Biochemist: A lysine in one of the target's loops touches both chains of our antibody Fv. The target is a Regulator of ribonuclease activity B domain-containing protein from Paracoccaceae.

Target sequence: MDLKQQKAETEQVFREIQSMESLPEKACINFQFVTDEPKADWDGFTEAAEAAGYTVEWYEADDEDDEDCLEITTGPVVLTFENLWAEEEKLTLMAAIYGFIADGWGFFEEE

Starting Fv: VH: QVQLVQSGAEVKKPGASVKVSCKASGYSFTLHKLHWVRQAPGQGLEWMGYIIALFDVTKYNEKFKGKATMTSDTSASTAYMELSSLRSDDTAVYYCARDAQPLGPFGYWGQGTTVTVSS VL: DIVMTQSPSTLSASVGDRVTITCKASQSISKFVAWYQQKPGKAPKLLISDANTLQSGVPSRFSGSGSGTEFTLTISSLQPDDFATYFCQQWLKTPTTFGQGTKLEIK

A model of the two together, with the target as the first chain:
Amino acid sequence: MDLKQQKAETEQVFREIQSMESLPEKACINFQFVTDEPKADWDGFTEAAEAAGYTVEWYEADDEDDEDCLEITTGPVVLTFENLWAEEEKLTLMAAIYGFIADGWGFFEEE
Amino acid sequence: QVQLVQSGAEVKKPGASVKVSCKASGYSFTLHKLHWVRQAPGQGLEWMGYIIALFDVTKYNEKFKGKATMTSDTSASTAYMELSSLRSDDTAVYYCARDAQPLGPFGYWGQGTTVTVSS
Amino acid sequence: DIVMTQSPSTLSASVGDRVTITCKASQSISKFVAWYQQKPGKAPKLLISDANTLQSGVPSRFSGSGSGTEFTLTISSLQPDDFATYFCQQWLKTPTTFGQGTKLEIK
Repeated sequence: MDLKQQKAETEQVFREIQSMESLPEKACINFQFVTDEPKADWDGFTEAAEAAGYTVEWYEADDEDDEDCLEITTGPVVLTFENLWAEEEKLTLMAAIYGFIADGWGFFEEE
Repeated sequence: QVQLVQSGAEVKKPGASVKVSCKASGYSFTLHKLHWVRQAPGQGLEWMGYIIALFDVTKYNEKFKGKATMTSDTSASTAYMELSSLRSDDTAVYYCARDAQPLGPFGYWGQGTTVTVSS
Repeated sequence: DIVMTQSPSTLSASVGDRVTITCKASQSISKFVAWYQQKPGKAPKLLISDANTLQSGVPSRFSGSGSGTEFTLTISSLQPDDFATYFCQQWLKTPTTFGQGTKLEIK
């Protein structure tokens, strides 16, 4: 994996969103992870992320062209690029240990 | 070059505890599973569990829950395994090992630590 | 737990012989088998991963095959350095488990 390139891509997207919209001060950040590795450890990654304080959901593909994914959600954080990247980097490194690849992110305000 | 160096041999009485260390070098200590494997005298290999230092995550073989406690010190690139309430059948060589690649078998091994429990 | 059963438990052979060691899994593990060599007083050394992938620095006389539940390690022409104990390991499911070992002795 190339974390420097991933960071640059995330920053570009974050700054673009920031320039187009009013961002909330705090948000929960959700990250998607996918795998094409048959030996990927879905249960291990879930257990590790939950132990680290994240919420984990498994989404089955809803058509043949989509991949199953594992979505990992933070608690509320102050929404800055620095905090987004800190979470993304951490989870990207964990995912690689269990055979998963980062596949995007989003955020939402907690009600 | 990846290197795992373990603490020296231990002789203990039944009921005691022992803590084995495994100092890692030559790779990013926090980014790999570090496994512990037991080998009783003249016997095969038995997986005990792993630790991932980045998140302080542990996974134990159920057989060793309550017997073994795995910890790490990231600043020292060192993993630890403590065995409690030692019995004579805990006599074994204890290895630390690292995966060759993510989700892979064990490509790198410590030299082993002999723990002898004698009454 | 997945049980890995090796045969034979002990094998006597001469330098130059072709030897084969078998490992059977109690359920399908696809190709997710590794083979290790261990000499007395030493840690195991990884020889083969993914049933047939030879590790760097391992002599080409070692080979592996199999898929599903039955796997073999073959040494095509036995050398003096090859007398050791050999273990298989499945690494598909937790807990990862090892065969009981095959001791390869000089005849």

Structural biologist: That is K39. Every structure and binding outcome here is predicted, with nothing measured. HC and LC mark the antibody's heavy and light chains, each numbered sequentially; unprefixed residues are the target's. K39 meets HC L103 and LC F32, D50 and W91, while the heavy chain also covers a helical patch including L93, M94, I97 and Y98.

Biochemist: Each step is compared with the parent, the best design so far. What about HC L to V at position 54 with HC L to F at position 103?

Structural biologist: Predicted affinity falls. The shorter valine loses L93, the phenylalanine loses Y98, and the salt bridge from LC D50 to K39 disappears. Either edit could be responsible.

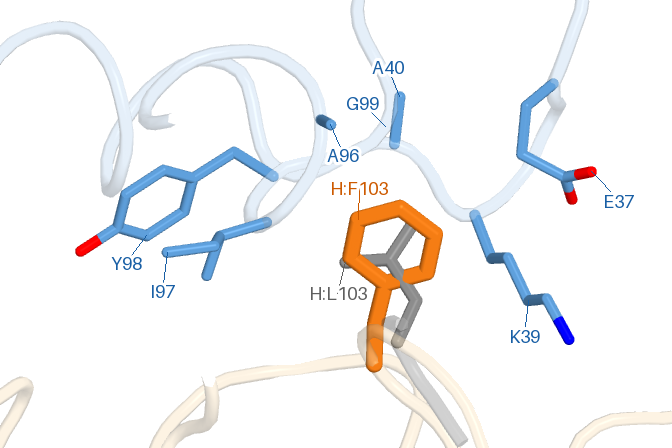
HC L to F at position 103 near K39 and Y98, with the old side chain gray, the new orange and target residues blue. Each close-up shows one of several predicted models, with close polar atoms joined by dashes; the text counts only contacts that most of the models share.

Biochemist: And HC L to G at position 103 with LC F to Y at position 32?

Structural biologist: The calculation disfavors them. The tyrosine adds P38, but glycine has no side chain to replace leucine's packing against E37, K39, Y98 and G99. LC D50 again loses its salt bridge.

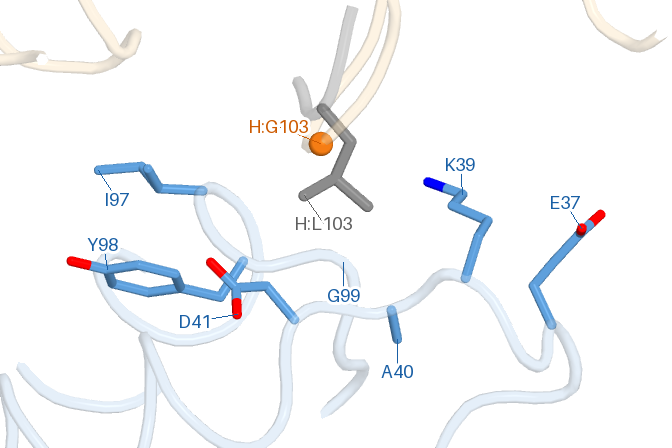
HC L to G at position 103, with E37, K39 and Y98.

Biochemist: HC Y to W at position 50 and HC I to L at position 52?

Structural biologist: The predicted effect is strongly negative. In the parent, HC Y50 hydrogen-bonds to Y98 and HC I52 rests against I97 and Y98. The variant cannot be placed reliably, so its contacts are unknown.

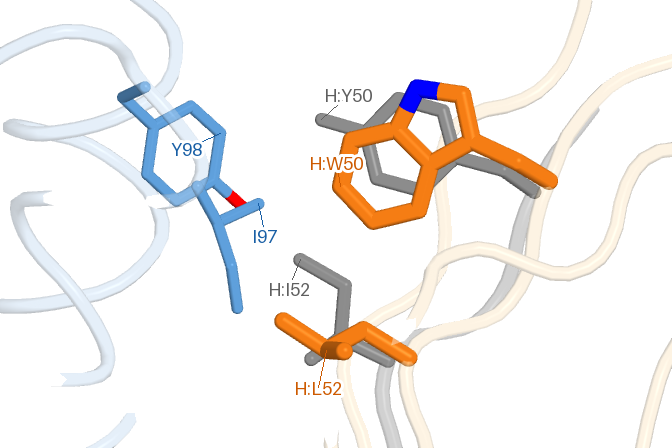
HC Y to W at position 50 and I to L at position 52, beside I97 and Y98.

Biochemist: Suppose HC Y to W at position 50 comes with HC P to G at position 102.

Structural biologist: Predicted affinity falls steeply, again without a trustworthy binding geometry. The proline only grazed A96 and I97. Both steps share tryptophan, which suggests it is too bulky beside Y98.

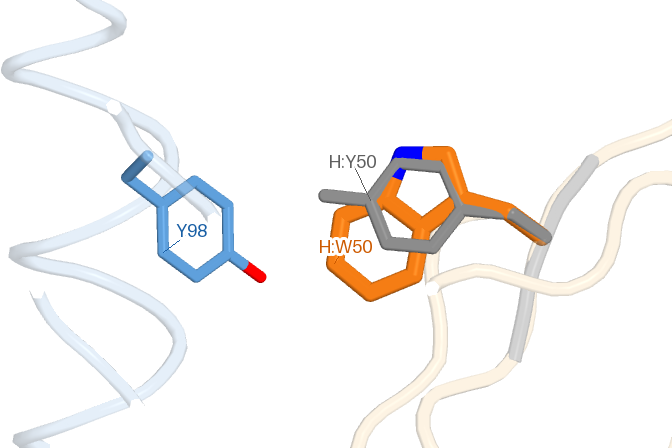
HC Y to W at position 50 near Y98, overlaid on the parent's pose.

Biochemist: What of HC Y to F at position 50 with HC F to L at position 55?

Structural biologist: The predicted effect is neutral, so the parent stays. Removing the hydroxyl removes the hydrogen bond to Y98, and HC K33 loses Y98 too. Leucine keeps the K90 and M94 contacts, while HC L54 gains M94, perhaps compensating.

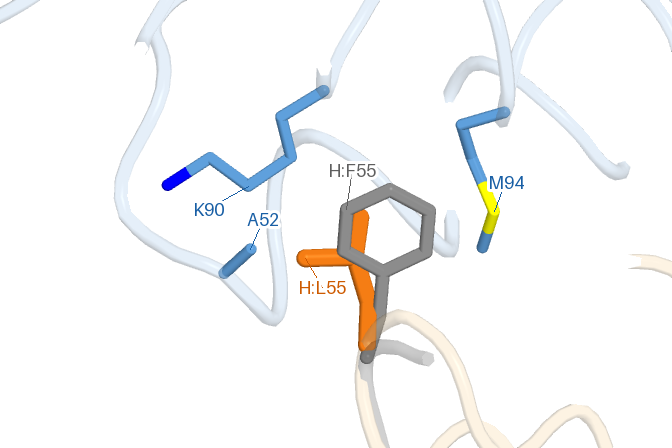
HC F to L at position 55, with K90 and M94.

Biochemist: LC F to Y at position 32 plus LC L to I at position 92?

Structural biologist: Predicted affinity rises, and this becomes the parent. The tyrosine stays against K39, and isoleucine reaches it where leucine had no lasting contact. Lysine's long hydrocarbon stem suits such neighbors, though neither edit is isolated.

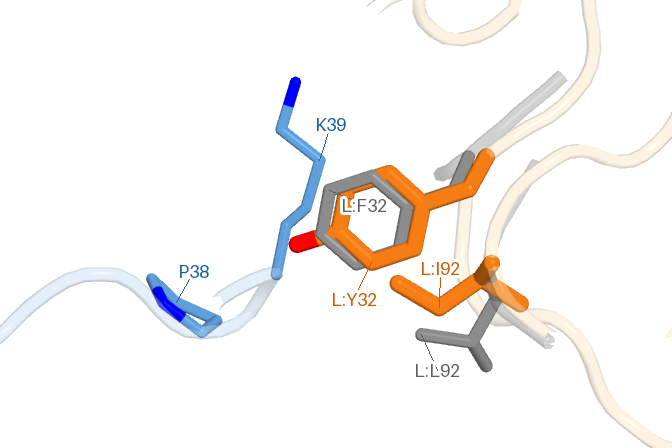
LC F to Y at position 32 and L to I at position 92, beside P38 and K39.

Biochemist: HC Q to E at position 101 and LC P to T at position 95?

Structural biologist: Predicted affinity holds level. Glutamine only brushed K39, and neither new residue engages the target. LC T94 gains a hydrogen bond to D41, while LC I92 loses K39.

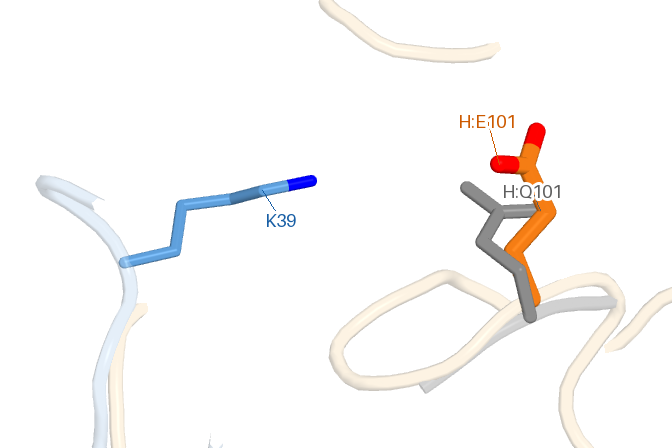
HC Q to E at position 101, near K39.

Biochemist: How about HC Y to L at position 50 with LC D to R at position 50?

Structural biologist: They are heavily disfavored by the calculation. The Y98 hydrogen bond and K39 salt bridge both vanish, despite a new backbone hydrogen bond between LC W91 and K39. Arginine also puts positive charge where the lysine had a negative partner.

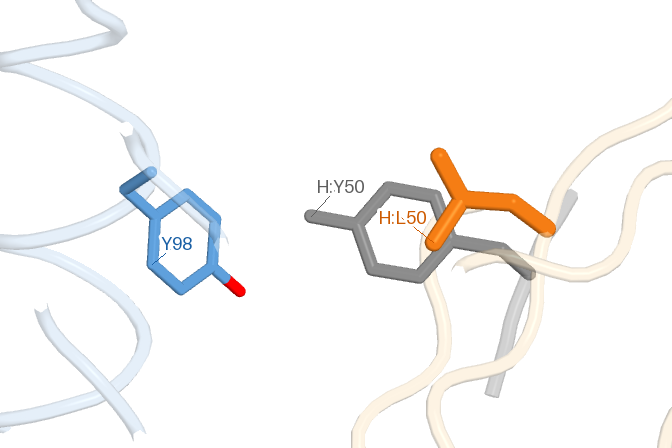
HC Y to L at position 50, near Y98.

Biochemist: HC I to M at position 52 and LC I to E at position 92?

Structural biologist: The calculation has no real preference. Methionine keeps I97 and trades Y98 for M94. Glutamate exchanges packing against K39 for a backbone hydrogen bond, without forming a salt bridge.

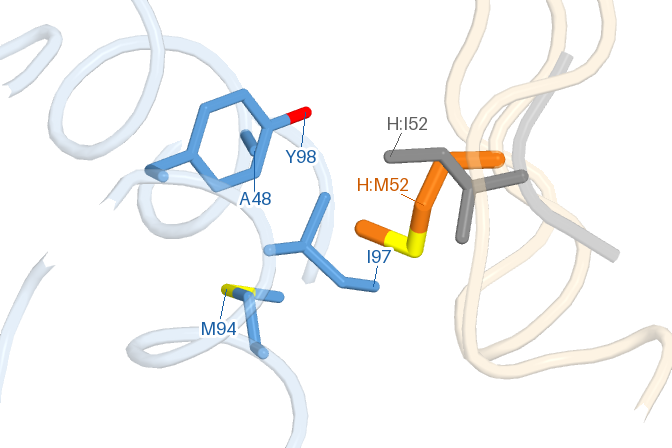
HC I to M at position 52, with M94, I97 and Y98.

Biochemist: And HC L to F at position 103 with LC I to L at position 92?

Structural biologist: Predicted affinity falls sharply. LC L92 lets go of K39, yet phenylalanine keeps K39 and Y98 and adds E37 and G99. The contacts do not explain so large a drop.

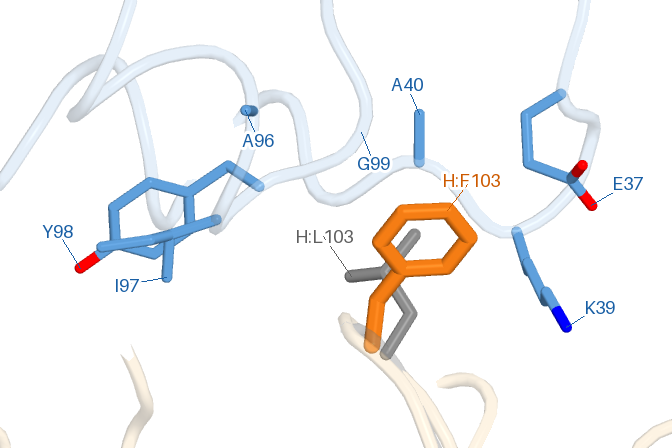
HC L to F at position 103, among E37, K39, Y98 and G99.

Biochemist: HC L to I at position 31 with HC L to F at position 54?

Structural biologist: Predicted affinity is about unchanged. Both leucines lay against L93; now isoleucine only skims I97 and phenylalanine L93, while HC F55 gains I97. Those L93 contacts seem dispensable.

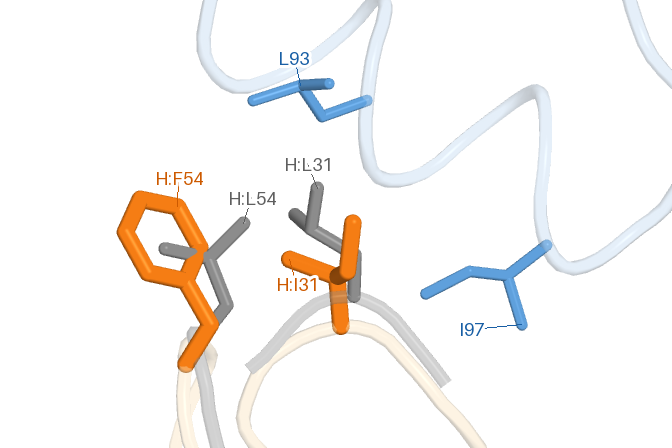
HC L to I at position 31 and L to F at position 54, near L93 and I97.

Biochemist: What follows from HC L to I at position 103 and LC Y to N at position 32?

Structural biologist: A negative predicted effect. Isoleucine retains K39 and Y98 and adds a backbone hydrogen bond to K39. But the small, polar asparagine hardly reaches that lysine, and LC I92 loses it, so thinner packing around K39 is a plausible cause.

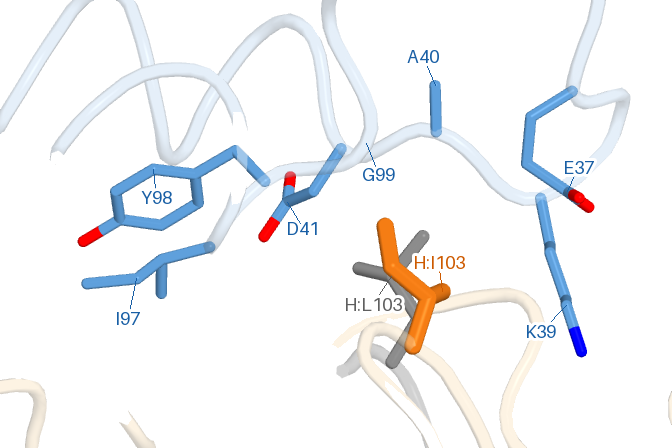
HC L to I at position 103, with K39, Y98 and G99.

Biochemist: HC Y to F at position 50 and LC D to Y at position 50?

Structural biologist: The calculation strongly disfavors this step. The antibody shifts, losing the Y98 hydrogen bond and K39 salt bridge. Since the same phenylalanine was tolerated earlier, I suspect the missing aspartate.

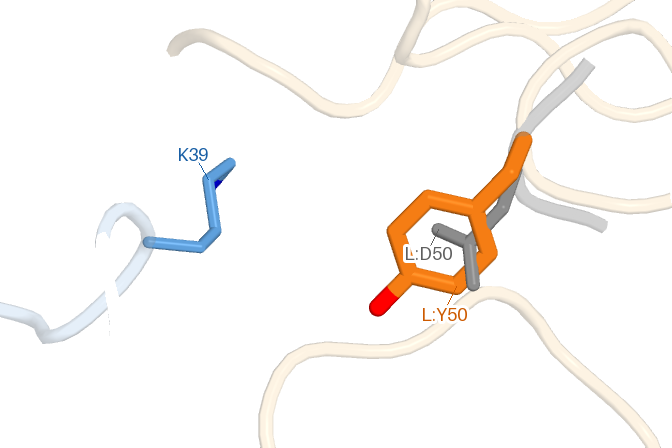
LC D to Y at position 50, near K39.

Biochemist: HC S to N at position 28 with LC I to T at position 92?

Structural biologist: Predicted affinity scarcely moves. HC position 28 stays off the target, and threonine gives up isoleucine's contact with K39, which suggests that contact is not essential.

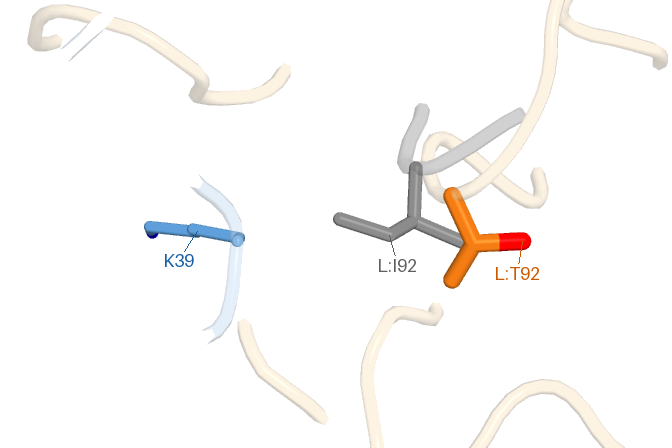
LC I to T at position 92, near K39.

Biochemist: And HC S to D at position 28 with HC L to G at position 103?

Structural biologist: The predicted effect is negative. The aspartate makes no stable contact, and glycine only grazes K39 and Y98, probably leaving a gap. HC K33 gains a salt bridge to D41 but loses I97, and HC V57 loses A48.

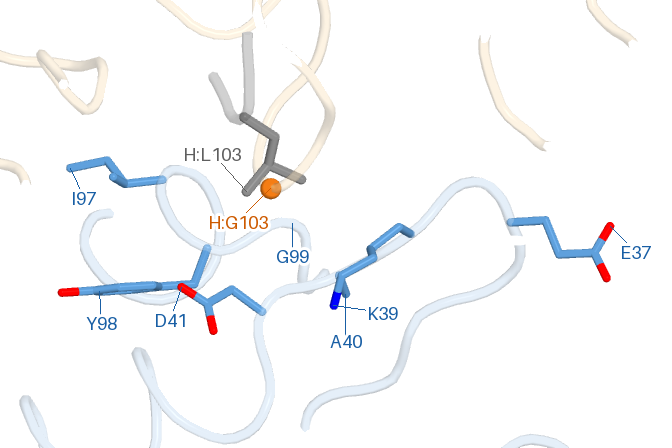
HC L to G at position 103, with K39, D41 and Y98.

Biochemist: HC L to D at position 103 and LC W to E at position 91?

Structural biologist: Predicted affinity falls. Glutamate forms a salt bridge with K39, but tryptophan's packing is gone, LC I92 disengages, and aspartate touches the target only lightly. Charge pairing apparently cannot replace the nonpolar contacts.

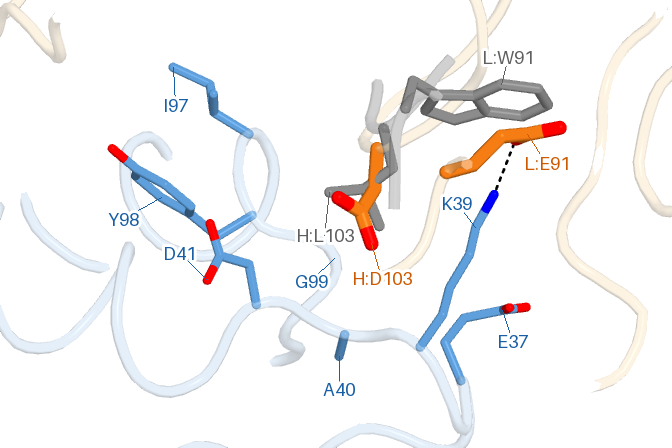
HC L to D at position 103 and LC W to E at position 91, with K39, D41 and Y98.

Biochemist: What if HC L to D at position 103 accompanies HC Y to F at position 50?

Structural biologist: That is disfavored by the calculation. Aspartate makes a salt bridge and backbone hydrogen bond with K39, but sits near D41, which may repel it. Y98 loses both leucine's packing and tyrosine's hydrogen bond.

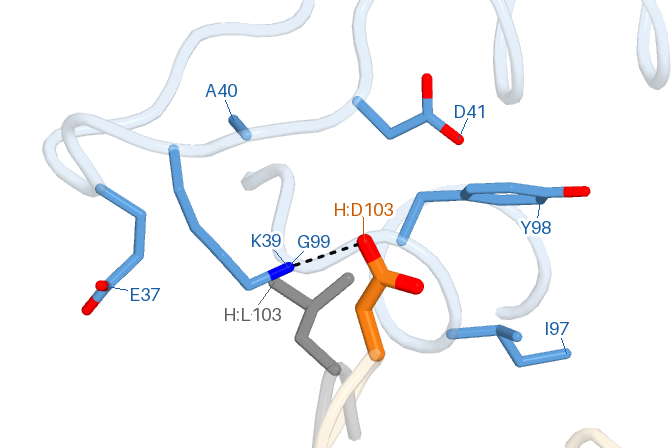
HC L to D at position 103, near K39 and D41.

Biochemist: HC T to G at position 30 with LC W to Y at position 91?

Structural biologist: Predicted affinity rises greatly, making this the parent. HC position 30 has no stable contact before or after. Tyrosine lies against K39 as tryptophan did, LC Y32 gains P38, HC F55 gains I97, and HC L54 loses L93. The smaller ring may fit better, or glycine may relax its loop; the two cannot be separated.

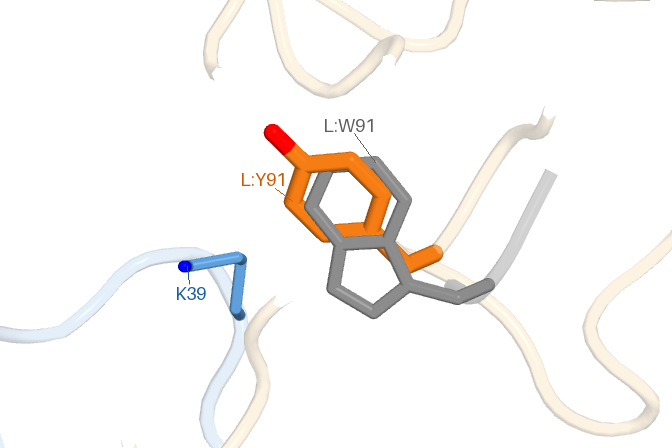
LC W to Y at position 91, beside K39.

Biochemist: Which design comes out best overall?

Structural biologist: That one, strongly favored by the calculation over the start, with a confidently predicted interface. It carries HC G30 and LC Y32, Y91 and I92.

Its sequence: VH: QVQLVQSGAEVKKPGASVKVSCKASGYSFGLHKLHWVRQAPGQGLEWMGYIIALFDVTKYNEKFKGKATMTSDTSASTAYMELSSLRSDDTAVYYCARDAQPLGPFGYWGQGTTVTVSS VL: DIVMTQSPSTLSASVGDRVTITCKASQSISKYVAWYQQKPGKAPKLLISDANTLQSGVPSRFSGSGSGTEFTLTISSLQPDDFATYFCQQYIKTPTTFGQGTKLEIK

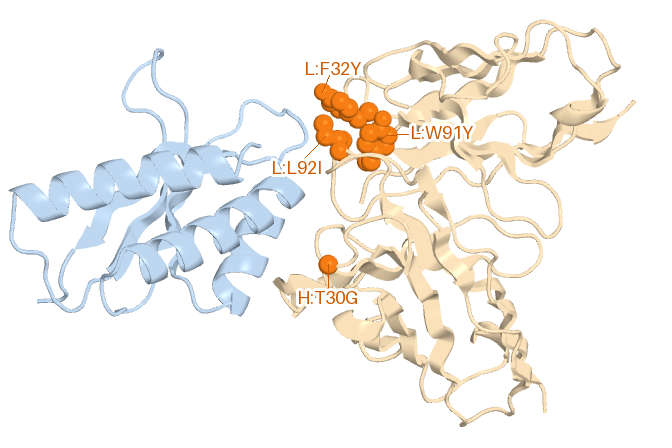
The final complex, target pale blue and antibody pale orange, with side chains changed from the start as orange spheres.

Biochemist: So what does this target want from a binder?

Structural biologist: The predictions favor surrounding K39 with aromatic rings at LC positions 32 and 91, tyrosines in the best design, and leucine at HC position 103, which also reaches Y98. LC position 92 is more forgiving. On the helices, they favor HC Y50 hydrogen-bonding to Y98, HC K33 and I52 against I97 and Y98, and a hydrophobic residue at HC position 55 over K90 and M94. HC V57 on A48 and the salt bridge from HC K59 to E47 persist, though neither position is varied.

They argue against tryptophan at HC position 50 and against replacing HC L103 with phenylalanine, glycine, isoleucine or aspartate. They also favor keeping LC D50, although its salt bridge is not among the final contacts. Every step pairs two edits, so these preferences for single positions remain inferences.